Engineer: The target is a PadR family transcriptional regulator from Streptomyces: MSLNAPQGPEGPDTAPAAAPLPRLGWRTQSVLYVLLNDPTREVWPYWVDKRAKPRSDSAPILKRLAQAGWLTVRRETGERNARVLYRLTEAGEALAREAVQRPVKWPDNVAHHRPSS

The starting nanobody, numbered sequentially, is: QVQLVESGGGLVQPGGSLRLSCAASGFDFSRKAMNWVRQPPGKGLEWVSHIGAFFDRTTYADSVEGRFTIIRDNDKKMVYLQMTSLKTEDTAVYYCARGFPPYDSPEDLGELEYEGQGTQVTVSS

Analyst: Every structure and binding outcome here comes from computation, not measurement.

Engineer: The first variant is A53L with F55S. Binder A53 has a backbone hydrogen bond to target N37 and touches P39, while binder F55 rests on target Y33. What happens to binding strength?

Analyst: It is predicted to decrease. L53 contacts target L36 and P39 but loses the hydrogen bond, and S55 has no lasting partner. Binder A33 also shifts from target D38 to N37. Either the added bulk or the lost ring could be responsible.

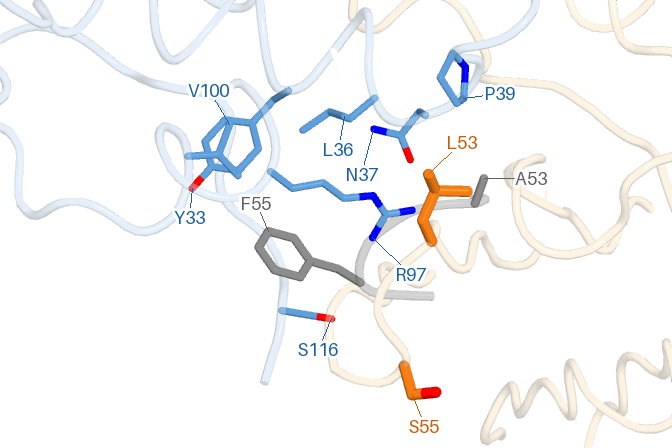
A53L and F55S near target Y33, L36, N37 and P39, with old side chains gray, new ones orange and target residues blue. Dashes in these pictures mark polar contacts in a single prediction; the discussion ignores those that don't recur across predictions.

Engineer: Binder F54 lies against target L36, R97 and V100, and binder G99 grazes target D38. Should F54M with G99K go into affinity maturation?

Analyst: No; the pair is predicted to undermine binding severely. No reliable pose emerges. Lysine may not fit where glycine sits, though the two effects can't be separated.

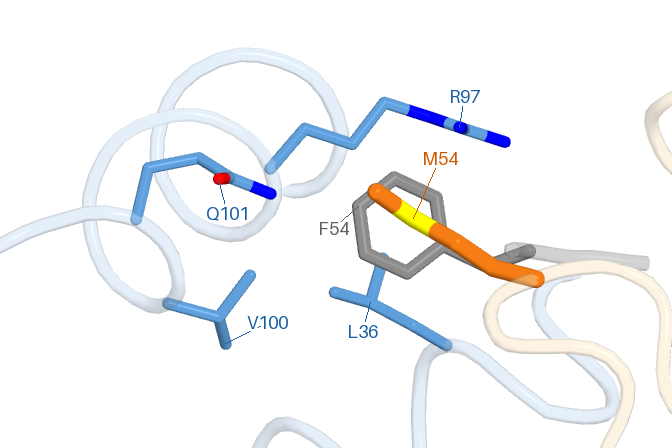
F54M beside target L36, R97 and V100.

Engineer: Binder K32 forms a salt bridge with target D38, and binder Y103 leans on target R51. Would K32D with Y103F help or hurt?

Analyst: Hurt badly, by prediction. The complex is too uncertain to read, but an aspartate facing target D38 would plausibly turn attraction into repulsion.

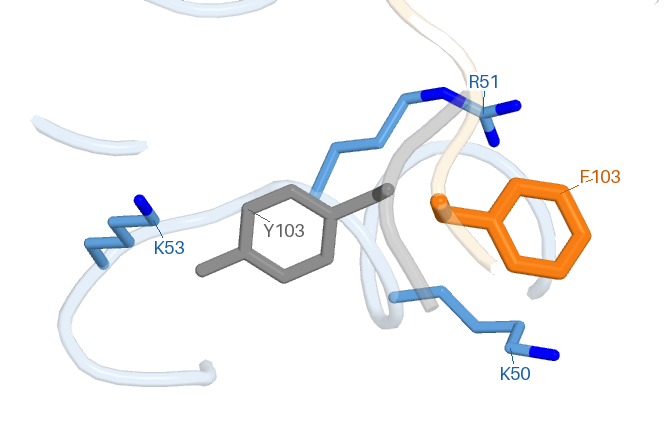
Y103F beside target K50, R51 and K53.

Engineer: Binder R31 touches target T40 and pairs with E93. Binder F100 contacts target V34, N37, W47 and R51, and its backbone bonds to D38. How do R31H and F100D affect the favourability of binding?

Analyst: Computed favourability drops steeply, with no dependable pose. Losing a salt bridge and placing an acid near target D38 could both contribute.

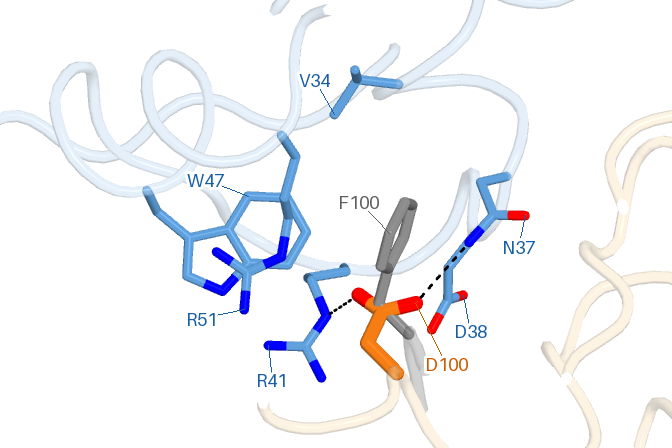
F100D among target V34, N37, D38, W47 and R51.

Engineer: Does Y103P, replacing the tyrosine against target R51, compromise recognition?

Analyst: No, predicted recognition improves, and this becomes the working design. P103 contacts target R51 and K53, and binder P102 now meets target K50 and R51. Binder F100's backbone bond moves from target D38 to R51. Proline probably holds the loop in a shape that suits this helix.

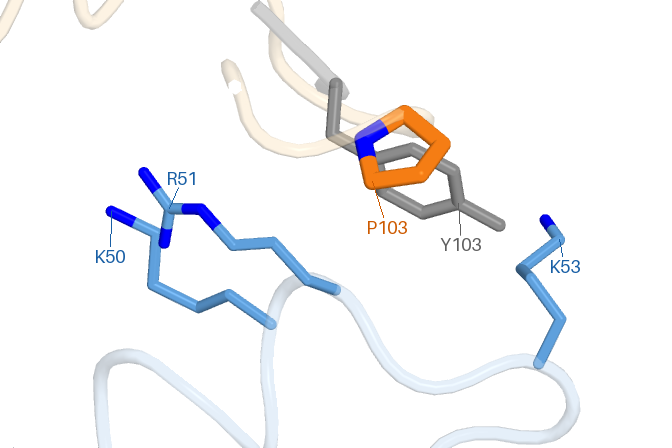
Y103P beside target K50, R51 and K53.

Engineer: Binder F100 now touches target V34, N37, D38, W47 and R51, with binder P102 against target K50 and R51. Does F100L with P102E improve binding, or is it a liability?

Analyst: It's a major predicted liability, leaving no trustworthy pose. Glutamate looks suited to those basic residues, but removing the proline may loosen the loop. The leucine's share is unknown.

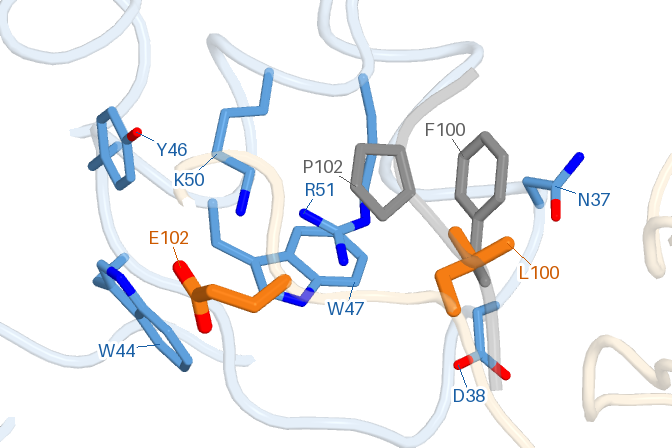
F100L and P102E, laid onto the earlier design's pose, near target D38, W47, K50 and R51.

Engineer: What does F54V do to binding strength, given the ring's contacts with target L36, R97 and V100?

Analyst: Predicted strength is about the same, so the working design keeps F54. Valine contacts target Y33 and L36, while binder A33 shifts from target D38 to N37. A smaller hydrophobic group seems sufficient here.

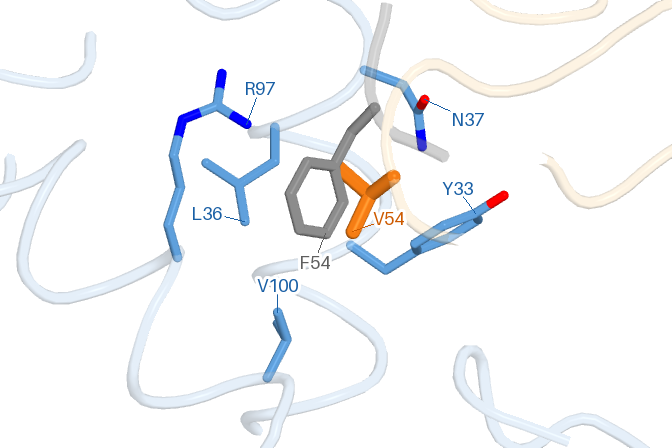
F54V among target Y33, L36, R97 and V100.

Engineer: Binder R57 only brushes target N37, K53 and P115. Should R57N go into affinity maturation?

Analyst: No; it is expected to weaken binding greatly. N57 makes no steady contact. Binder A33 and F100 lose their backbone bonds to target D38 and R51, respectively, and binder P102 leaves target K50. Arginine's own light contacts don't explain so large a loss; it may support the pose indirectly.

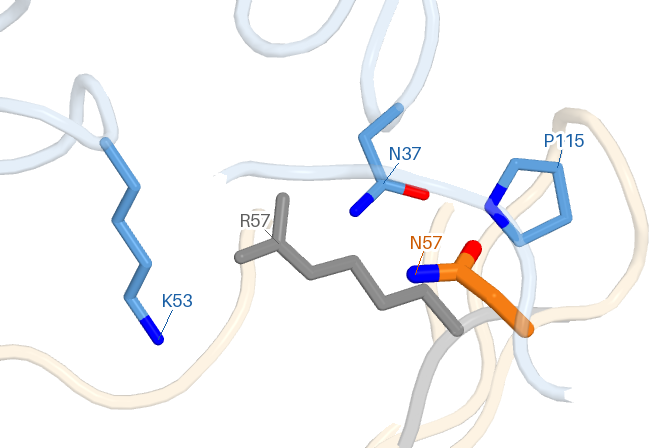
R57N near target N37, K53 and P115.

Engineer: Would F55L with F100A help or hurt? One ring rests on target Y33, the other on target V34, N37, D38, W47 and R51.

Analyst: Help, the predictions say, and both join the working design. L55 just grazes target S116. A100 contacts target D38 and W47, with a backbone bond to D38. Binder P103 gains target K50 as binder P102 loses its packing. A small residue at 100 may let the loop settle better, though neither substitution is tested alone.

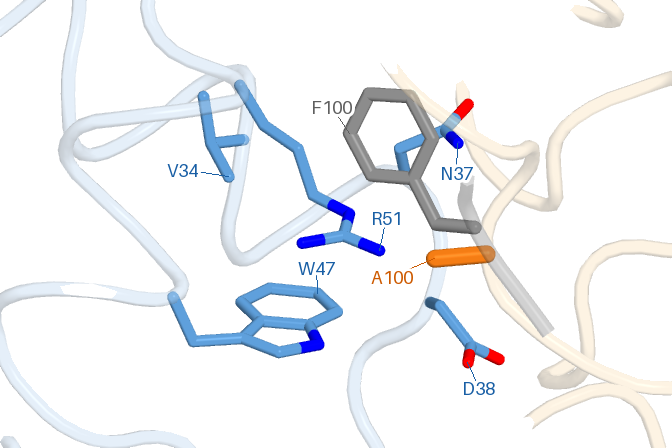
F100A among target V34, N37, D38, W47 and R51.

Engineer: Binder R31 still meets target T40 and E93, while binder R57 now has no steady partner. Does R31L with R57F compromise recognition?

Analyst: Yes, modelled recognition suffers heavily, and no convincing pose remains. Leucine cannot form the salt bridge, and any indirect support from R57 may go too.

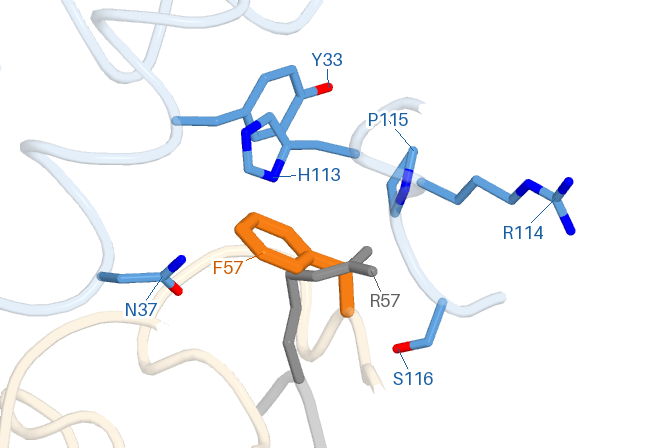
R57F near target Y33, N37 and P115.

Engineer: Binder A33 sits against target D38, bonding through its backbone. Binder E111 hydrogen-bonds to target W47 and pairs with R51. Is A33K with E111D an improvement or a liability?

Analyst: A serious liability for predicted binding. There is no reliable pose to inspect, but lysine may crowd the close approach to target D38.

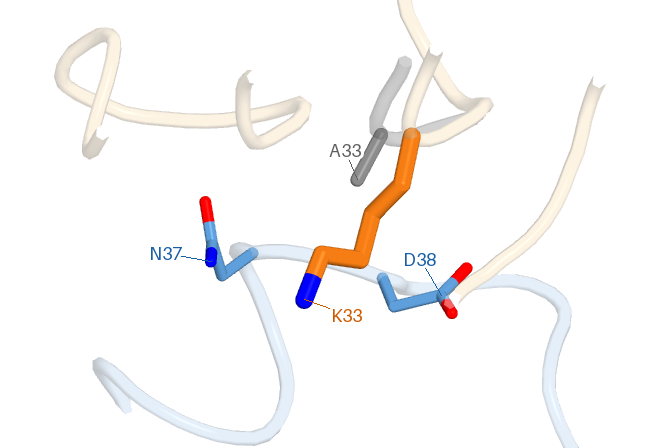
A33K beside target N37 and D38.

Engineer: Binder H50 hydrogen-bonds to target N37, and binder D108 forms a salt bridge with target K50. How does favourability respond to H50G with D108R?

Analyst: It is computed to go down. G50 loses the contact, and R108 puts positive charge near target R51. The missing bond and the repulsion are both plausible costs.

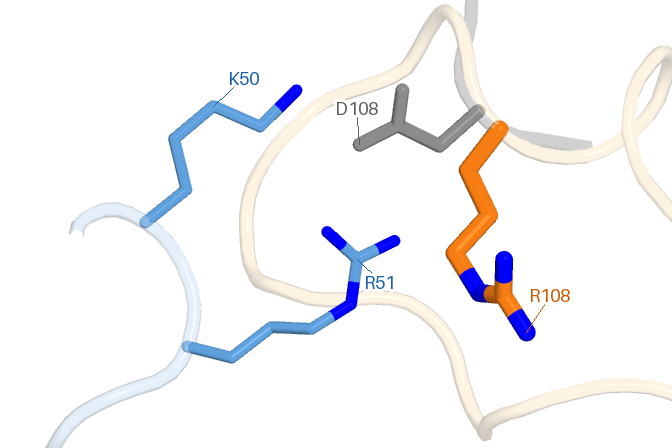
D108R beside target K50 and R51.

Engineer: Binder G52 skims target N37, and binder F54 now contacts target Y33, L36, R97 and V100. What is the impact of G52T with F54L?

Analyst: Predicted binding strength falls sharply, without a credible pose. Since valine is tolerated at 54, crowding by threonine is the likelier cause, but that remains an inference.

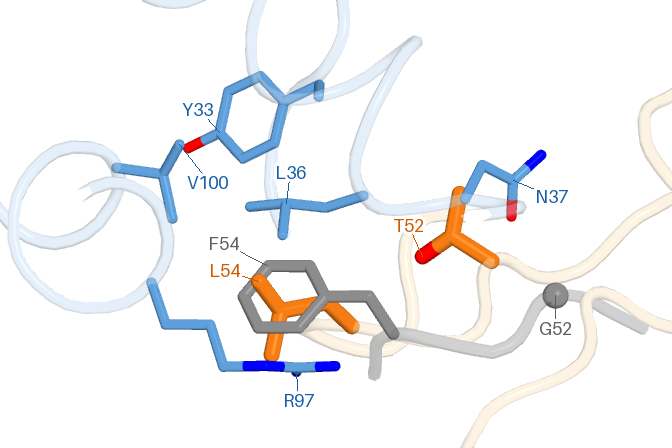
F54L and G52T among target Y33, L36, N37, R97 and V100.

Engineer: Binder S105 has no lasting target contact, and binder E111 engages target W47 and R51. Should S105P with E111D go into affinity maturation?

Analyst: Yes; the pair is predicted to boost binding, and both enter the working design. P105 has no steady contact either, and D111 only brushes target R51, but binder E107 gains a salt bridge with target K50. Either substitution might reposition the loop. This also points to A33K as the earlier problem.

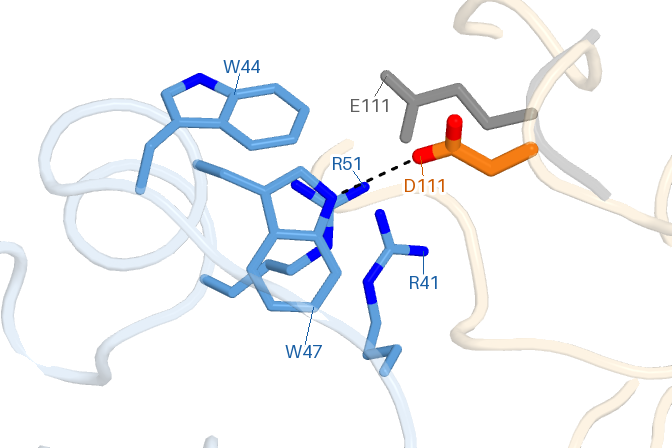
E111D near target R41, W44, W47 and R51.

Engineer: Binder L55 now touches target S117, and binder A100 contacts target D38 and W47, keeping its backbone bond. Would L55M with A100P help or hurt?

Analyst: Hurt greatly, according to the prediction. M55 spreads over target P115, S116 and S117. P100 touches target R41 and W47 but loses the D38 bond, and binder E107's salt bridge disappears. Proline has no backbone NH to donate, which may explain the loss.

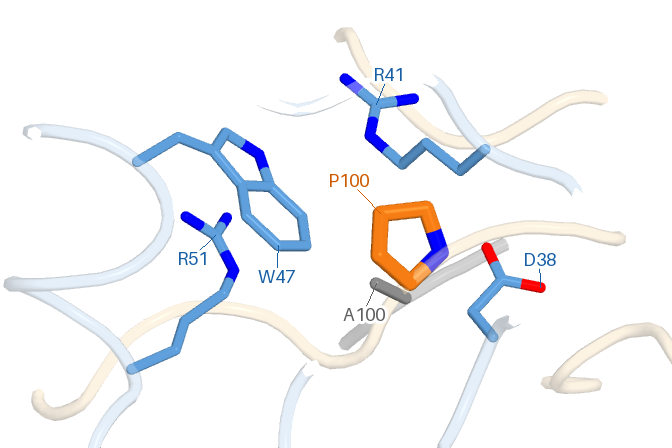
A100P among target D38, R41, W47 and R51.

Engineer: Which design comes out best overall?

Analyst: The one carrying F55L, F100A, Y103P, S105P and E111D, which has a confidently modelled interface and is predicted to bind far better than the start: QVQLVESGGGLVQPGGSLRLSCAASGFDFSRKAMNWVRQPPGKGLEWVSHIGAFLDRTTYADSVEGRFTIIRDNDKKMVYLQMTSLKTEDTAVYYCARGAPPPDPPEDLGDLEYEGQGTQVTVSS

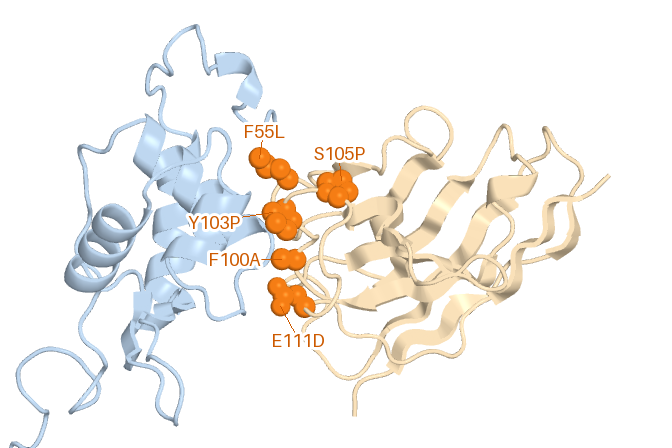
The final complex, with the target pale blue, the binder pale orange and side chains that differ from the start as orange spheres.

Engineer: What does this target want from a binder?

Analyst: The predictions favor a close fit around target N37 and D38. Binder alanines 33, 53 and 100 supply backbone hydrogen bonds there, and binder H50 adds a hydrogen bond to N37. They also favor complementary charges: binder R31 and K32 opposite target E93 and D38, and an acid such as binder E107 opposite target K50.

Binder position 54 suits a hydrophobic side chain against target L36, and binder 103 suits proline against target K50 and R51. Binder R57 is worth keeping despite its sparse contacts, whereas the rings at binder 55 and 100 are dispensable.

The predictions argue against bulk at binder 33, 52, 53 and 99, proline at 100, an acid at 32 and positive charge at 108. Those cautions come from paired substitutions, so each is tentative.